# Designing a minibinder for a Gfo/Idh/MocA family protein

The target is a Gfo/Idh/MocA family protein from Gammaproteobacteria.

Target sequence: MWCDYAPKYDVIRQLLEDGVLGDLHTLLADHGEYFTTDHRIFNADLAGGPMMDLGSYLTSYALMVGGMPQEIVARGSATAEGLNGQTSMLFSWRNGMQGLLNTTLFSNTPGGAGVAGRQATLTIDGQFYAPGGFTLAASQGGQAL

Starting binder: DVTPSKGVGTFDLSDPSLRFRRLRSRRVNGLTEIFIDAEKDGEPISIPLLVKDENGNIVAIPSASLRRR

This is the structural model for those sequences.
């Protein structure tokens, strides 16, 4: 898995196993890269599309954090050639965590990821699958105005 | 009162020579301090990660500003 190439994911896996974030509530991941319409990624004859090429980063991340989801609901839009041009997904896990995942070939997006637990939120600035680090923020209640 | 630097830390682990070893904890004055123990170019390093109270609540995360100061 691509996660095995980055030391940050070794740390993140251990954080999750040790329960450092507390009960997990929300997972987020985003991967969008703009491609011109003549790019081969849009070629229907080359068995492709964002779920085959880019979605594997999203699903690998979700599986690492929460394991096999109980349910996945997806909504997408196709290119004129009928390939999946972009897809948004809602993952649901038995423990109540929900994941919001997005991939698109139409726009550059921030490409980040994260997971929020009761005790802390962990975020990975984009591109989340690349070498780098993470930010850990302890939970605090809403601020008075 | 909570300051943002007390509760937020950014951890740069982009160096490909880093090898994670373990999360290590120690008790100090009723608090649990957690560290990332790793190796960089084969040499041991330890990076402070967070502090928990006796109830498991995170009460501090060393920030990049705390490390630079």

All structures and effects here come from comparing computed predictions, not from measurements.

## 1. F20Y and G56V

Suppose the starting binder receives F20Y and G56V. What happens to binding?

Prediction: Binding decreases sharply.

Binder F20, on strand 2, rests against target helix residues D10, V11 and Q14, while loop residue G56 grazes target Q119. The variant cannot be placed reliably on the target. Either tyrosine's hydroxyl or the loss of glycine's flexibility could be responsible. The starting design remains the incumbent, the best so far.

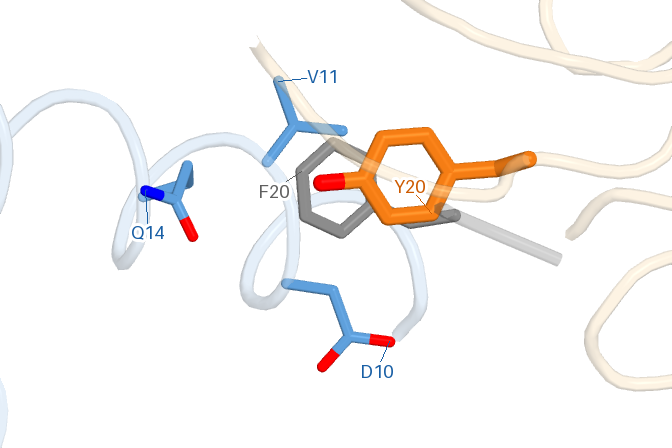
F20Y beside target D10, V11 and Q14, with the old side chain gray, the new one orange and target residues blue. Only one of the repeated predictions is pictured each time, with dashes for its possible hydrogen bonds; the discussion ignores those that don't recur across predictions.

## 2. K52R

What does K52R do to affinity for the target?

Prediction: It leaves affinity about the same.

Binder K52, on strand 4, has no consistent target contact. Arginine keeps the positive charge and only brushes target D18, G19 and V20, apparently too lightly to matter. The incumbent stays.

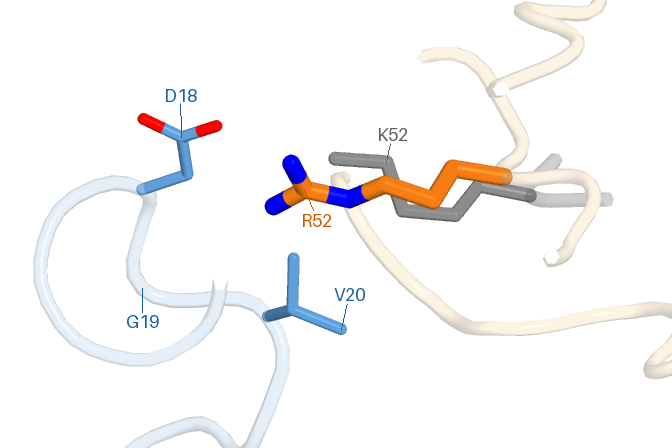
K52R near target D18, G19 and V20.

## 3. F20H

Does F20H tend to improve or spoil binding?

Prediction: It tends to spoil it badly.

With histidine replacing the binder's phenylalanine against target D10, V11 and Q14, no dependable bound arrangement emerges. Histidine is smaller and more polar, so this helix face seems to need a nonpolar ring. F20 is retained.

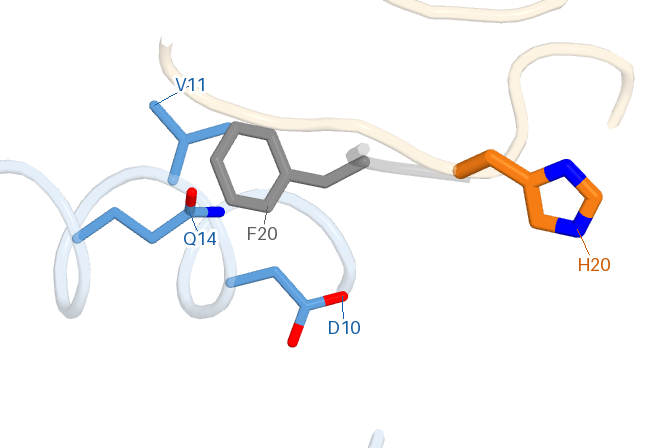
F20H with target D10, V11 and Q14.

## 4. A38F

If A38F is introduced, what happens to binding?

Prediction: Binding increases.

Binder A38, on strand 3, makes no lasting contact, whereas phenylalanine reaches target V11. Binder L13, F20 and I36 already gather around that valine, and the ring plausibly extends this hydrophobic cluster. This variant becomes the incumbent.

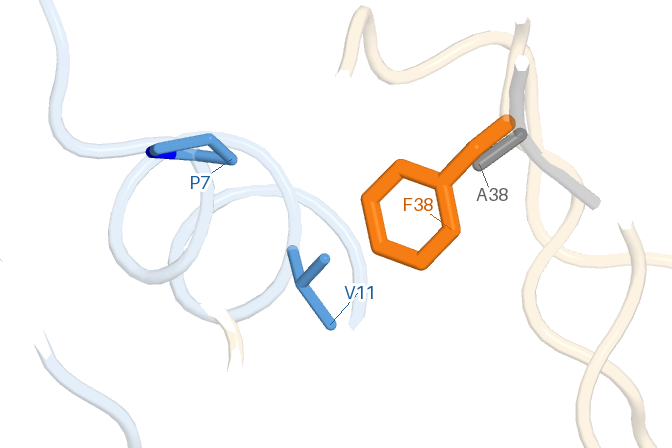
A38F with target P7 and V11.

## 5. L13F

How does L13F affect affinity?

Prediction: It makes little difference.

Binder L13, on strand 1, lies against target K8, V11 and F134 and forms a backbone hydrogen bond with target G132. Phenylalanine preserves all of this, although binder S14 loses its own backbone bond to G132. The site seems to accommodate the ring without rewarding it, and the incumbent keeps leucine.

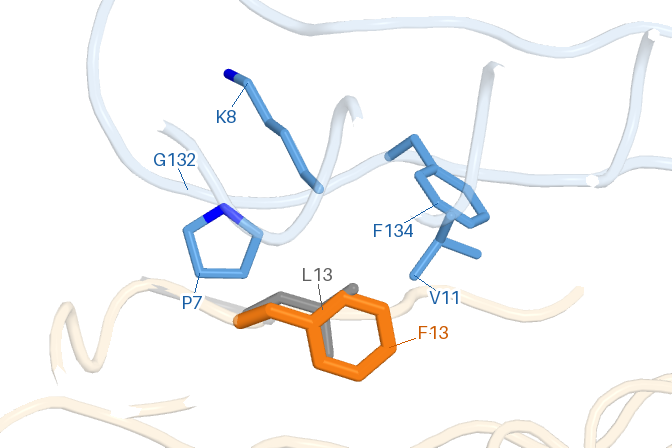
L13F among target P7, K8, V11, G132 and F134.

## 6. T10S and I58S

Do T10S and I58S together help or harm binding?

Prediction: They harm it greatly.

Binder T10, on strand 1, hydrogen-bonds to target T135, and loop residue I58 leans on target A138. The variant's placement is too uncertain to reveal new contacts. Serine retains threonine's hydroxyl but favors strands less, and it lacks isoleucine's nonpolar bulk, so either mutation could hurt. Neither is kept.

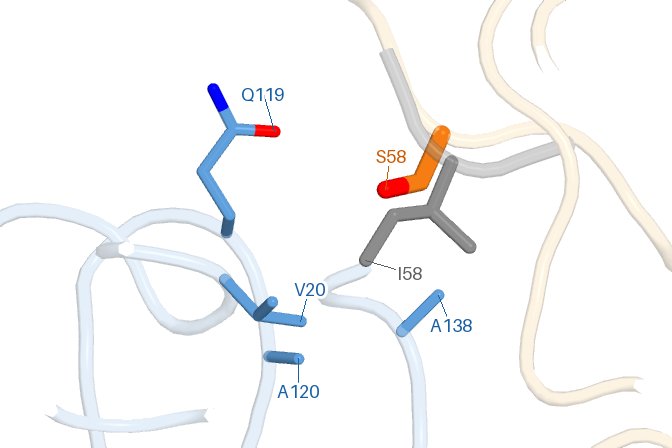
I58S, with the variant laid onto the earlier design's pose, near target V20, Q119, A120 and A138.

## 7. L13F and L23I

Suppose L13F comes with L23I. What happens to binding?

Prediction: Binding decreases.

Binder F13 again keeps leucine's contacts, and S14 again loses its bond to target G132. On binder strand 2, I23 meets target Q14 and L15 just as L23 does. Since L13F alone is neutral, L23I is implicated, at least in this pairing. Isoleucine's branch near the backbone may fit less well, though the contacts do not show why. The incumbent stands.

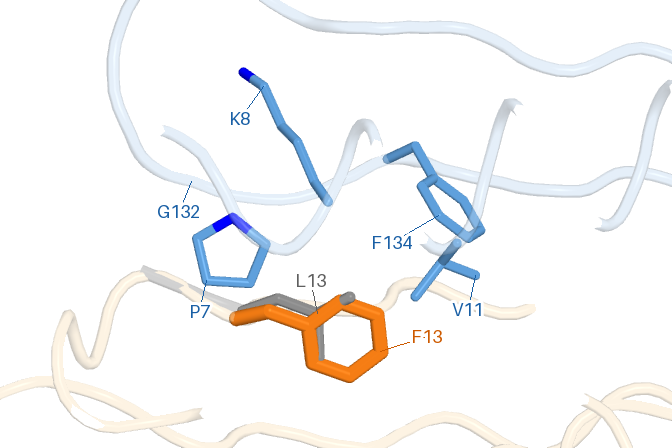
L13F beside target P7, K8, V11, G132 and F134.

## 8. F11M and L13A

What do F11M and L13A do to affinity?

Prediction: They reduce it steeply.

On binder strand 1, M11 keeps phenylalanine's packing and backbone bond with target F134 and also touches target V11. Binder A13 holds on to target K8 and G132 and gains P7, but loses V11 and F134. The backbone bonds survive, suggesting that lost hydrophobic bulk is the cost, though each mutation's share is unclear. Both are dropped.

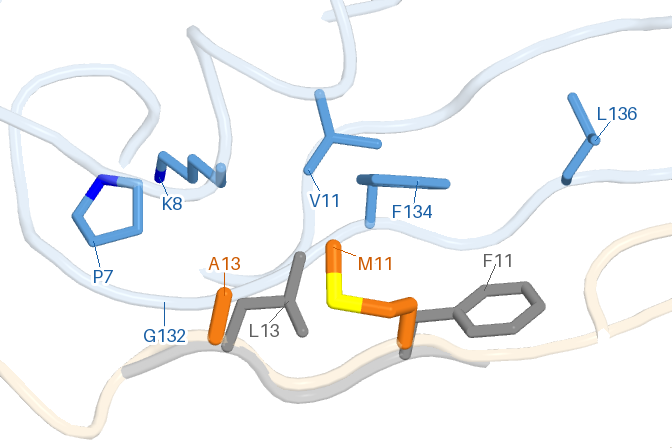
L13A and F11M with target P7, K8, V11, G132, F134 and L136.

## 9. K52R and P62Y

Does combining K52R and P62Y tend to improve or spoil binding?

Prediction: It tends to improve it.

Unlike lysine, binder R52 skims target G19, V20 and Q119. Binder loop position 62 makes no regular contact as proline or tyrosine, and binder L49 loses its packing against target L136. These contacts do not explain the gain. K52R alone is neutral in the starting design, but P62Y is not isolated, so credit belongs to the pair. Both join A38F in the new incumbent.

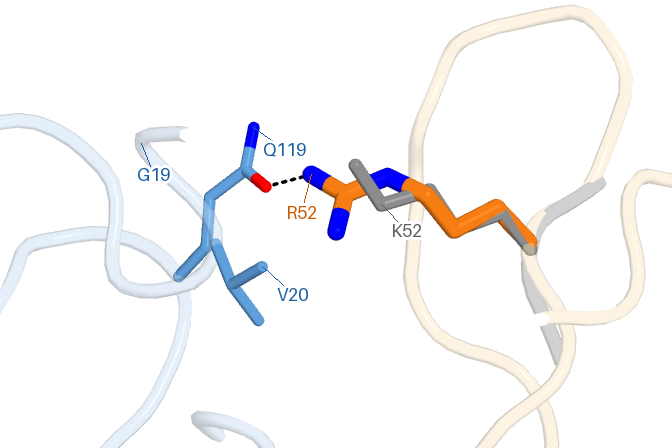
K52R near target G19, V20 and Q119.

## 10. D37E and L49A

With D37E and L49A introduced, what happens to binding?

Prediction: Binding stays about where it is.

Binder position 37, on strand 3, does not engage the target with either acidic side chain. Binder L49, on strand 4, now only grazes target L15 and L136, which may be why losing those touches with alanine costs little. The incumbent is unchanged.

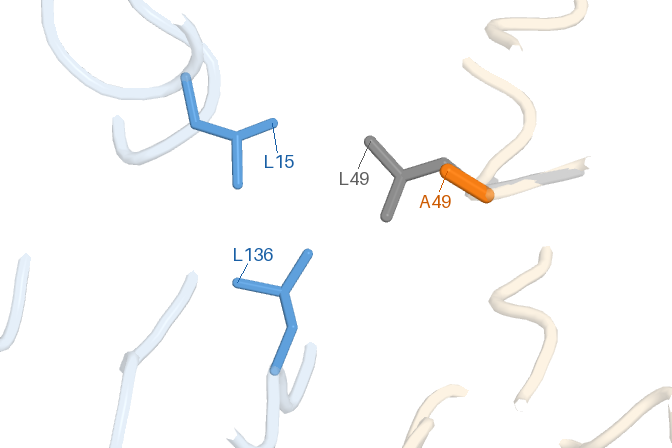
L49A with target L15 and L136.

## 11. L13E and L23R

How do L13E and L23R affect affinity?

Prediction: They reduce it greatly.

Binder E13 touches target P7 but gives up K8, V11 and the backbone bond to G132. Binder R23 keeps target Q14 and trades L15 for packing and a salt bridge with D18. Elsewhere, binder F20 loses target V11, binder F11 and L49 gain it, and binder F38 reaches target P7. Two new charges probably disturb the nonpolar core more than a salt bridge can repay. Neither is adopted.

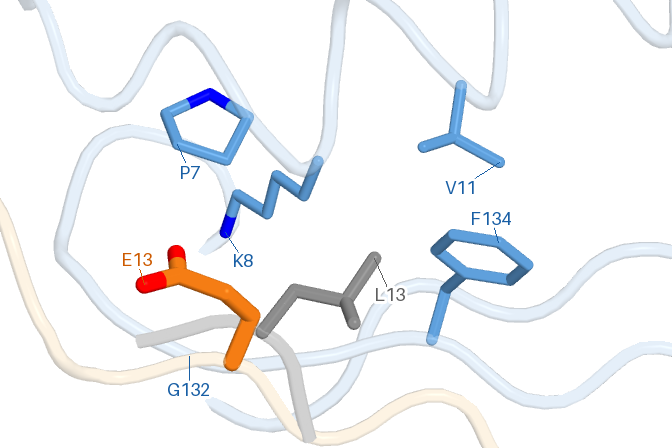
L13E among target P7, K8, V11, G132 and F134.

## 12. G7H and F38V

Do G7H and F38V strengthen or weaken binding?

Prediction: They seem to do neither.

In a binder loop, H7 keeps glycine's backbone bond to target A138 and adds contact with Q140. Binder V38 loses phenylalanine's contact with target V11, while binder S14 settles against target G132. The gains may offset the loss, so this does not show that F38 is dispensable. The incumbent keeps G7 and F38.

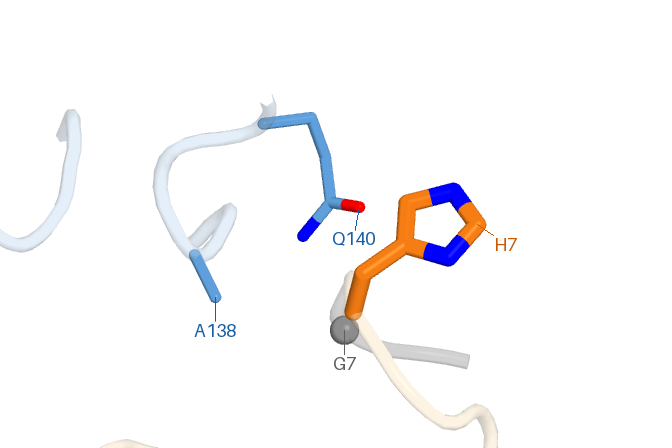
G7H with target A138 and Q140.

## 13. R52H

Suppose R52H is introduced. What happens to binding?

Prediction: Binding holds roughly steady.

Histidine gives up arginine's faint contacts with target G19, V20 and Q119, while binder L49 gains packing against target L15. Like variant 2, this suggests that position 52 contributes little directly. R52 stays.

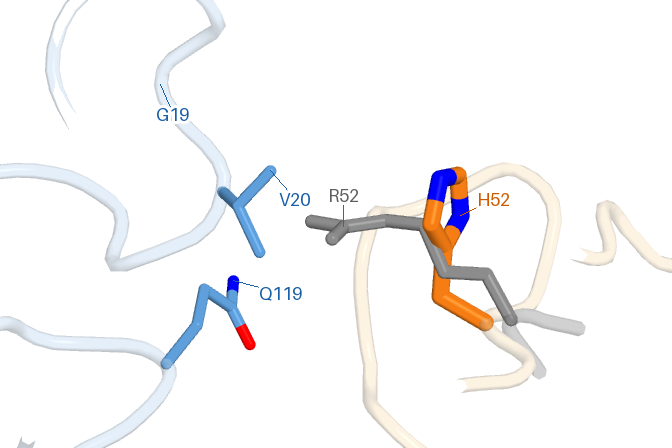
R52H near target G19, V20 and Q119.

## 14. L18K

What does L18K do to affinity?

Prediction: It lowers it sharply.

Binder loop residue L18 sits against target P7, which lysine hardly reaches. New packing of binder L13 on target F134, and of binder S14 on target G132, does not compensate. Proline's nonpolar ring probably suits a compact hydrophobic partner better than a flexible, charged one. The incumbent retains L18.

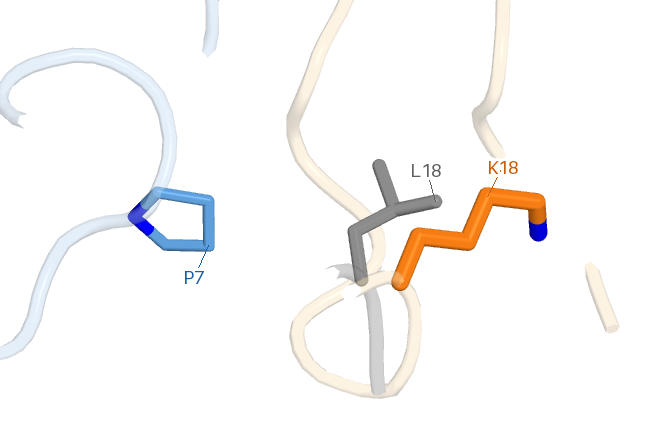
L18K beside target P7.

## 15. K6N

Does K6N tend to improve or spoil binding?

Prediction: It appears to do neither.

Binder loop position 6 only brushes target Q140, whether lysine or asparagine. Charge and length seem unimportant at so marginal a contact, and the incumbent stays.

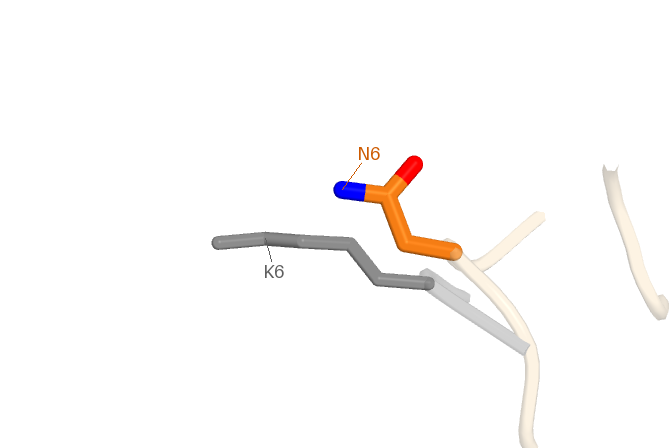
K6N, with no target residue close enough to be drawn.

## 16. F11M

If F11M is introduced alone, what happens to binding?

Prediction: Binding decreases.

Binder M11 keeps both the backbone bond and the packing with target F134. With the partner unchanged, the likely difference is fit: a flat, rigid ring may meet another phenylalanine better than flexible methionine does. The larger drop in variant 8 hints that L13A adds its own cost, although the incumbent there differs. F11 is kept.

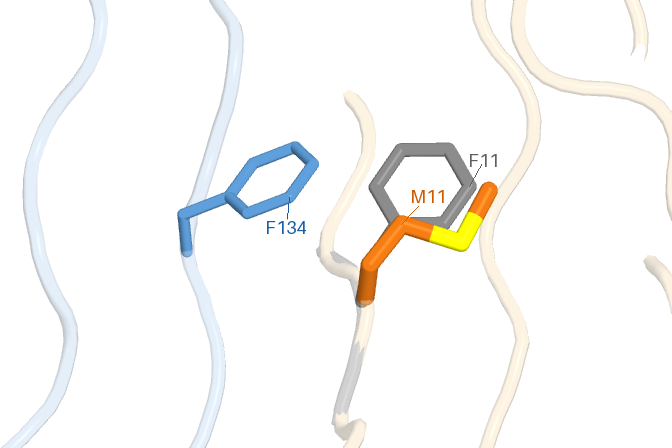
F11M beside target F134.

## 17. V8L and L13W

What do V8L and L13W do to affinity?

Prediction: They reduce it drastically.

On binder strand 1, V8 contacts target A137, while L13 lies against target K8 and V11 and bonds to G132. The variant has no trustworthy bound position. Tryptophan may overfill a site that accepts phenylalanine, or leucine may support the strand less well than valine. Neither mutation carries forward.

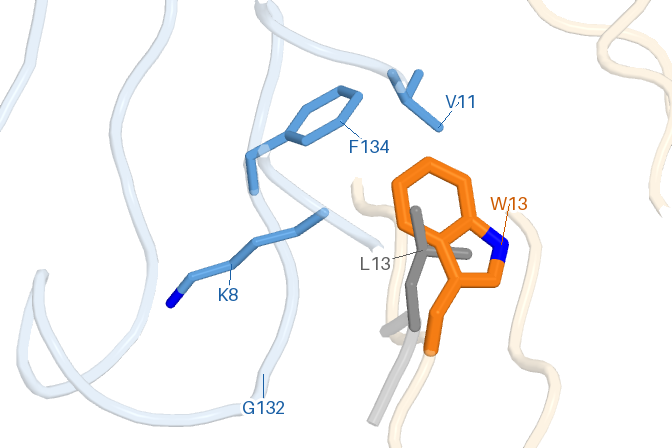
L13W with target K8, V11, G132 and F134.

## 18. L13K and F20M

Do L13K and F20M help or harm binding?

Prediction: They harm it severely.

Binder L13 and F20 both cover target V11 and neighboring helix residues, and replacing them leaves no convincing complex. Burying a charge and removing a ring are both plausible costs, consistent with earlier variants but inseparable here. The incumbent stands.

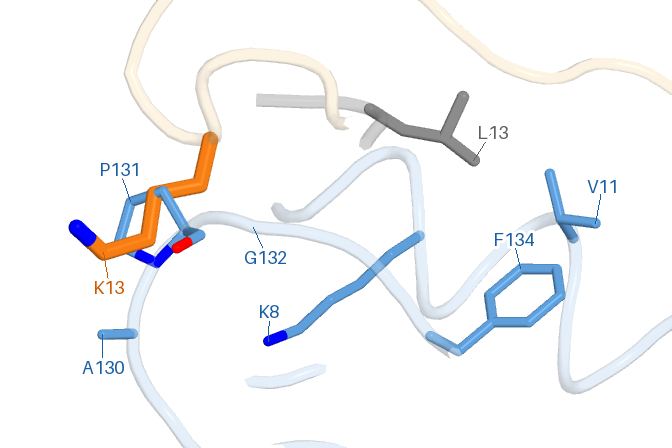
L13K, with the variant laid onto the earlier design's pose, near target K8, V11, A130, P131, G132 and F134.

## What this target wants from a binder

The best design is variant 9, carrying A38F, K52R and P62Y, and it is predicted to bind far better than the start.

Final binder: DVTPSKGVGTFDLSDPSLRFRRLRSRRVNGLTEIFIDFEKDGEPISIPLLVRDENGNIVAIYSASLRRR

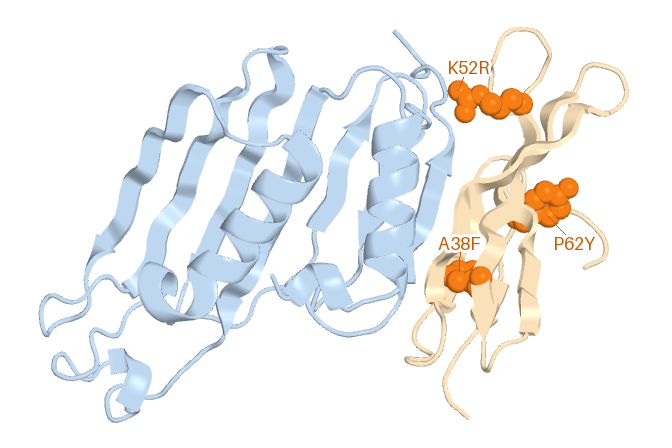
The final complex, with the target pale blue, the binder pale orange and side chains that differ from the start as orange spheres.

The predictions favor a binder that pairs with the target's strand, using backbone hydrogen bonds from binder G7, G9 and F11 to target A138, L136 and F134, and from binder L13 and S14 to target G132. Binder T10 adds a hydrogen bond to target T135, while nonpolar binder V8, I58 and I61 cover target L136 through A138.

They also favor hydrophobic cover for the target helix around V11. In the binder, this means phenylalanine at 20 and 38 alongside I36, leucine or phenylalanine at 13, and leucine at 18 and 23. Position 11 prefers phenylalanine to methionine against target F134. Binder positions 6, 37, 49 and 52 tolerate the mutations tried, and the R52 and Y62 pair helps for reasons the contacts leave open.

The predictions argue against a polar ring at binder position 20 and lysine at 18. Paired mutations add less certain warnings against charged, tiny or oversized residues at 13, isoleucine or arginine at 23, and serines at 10 and 58.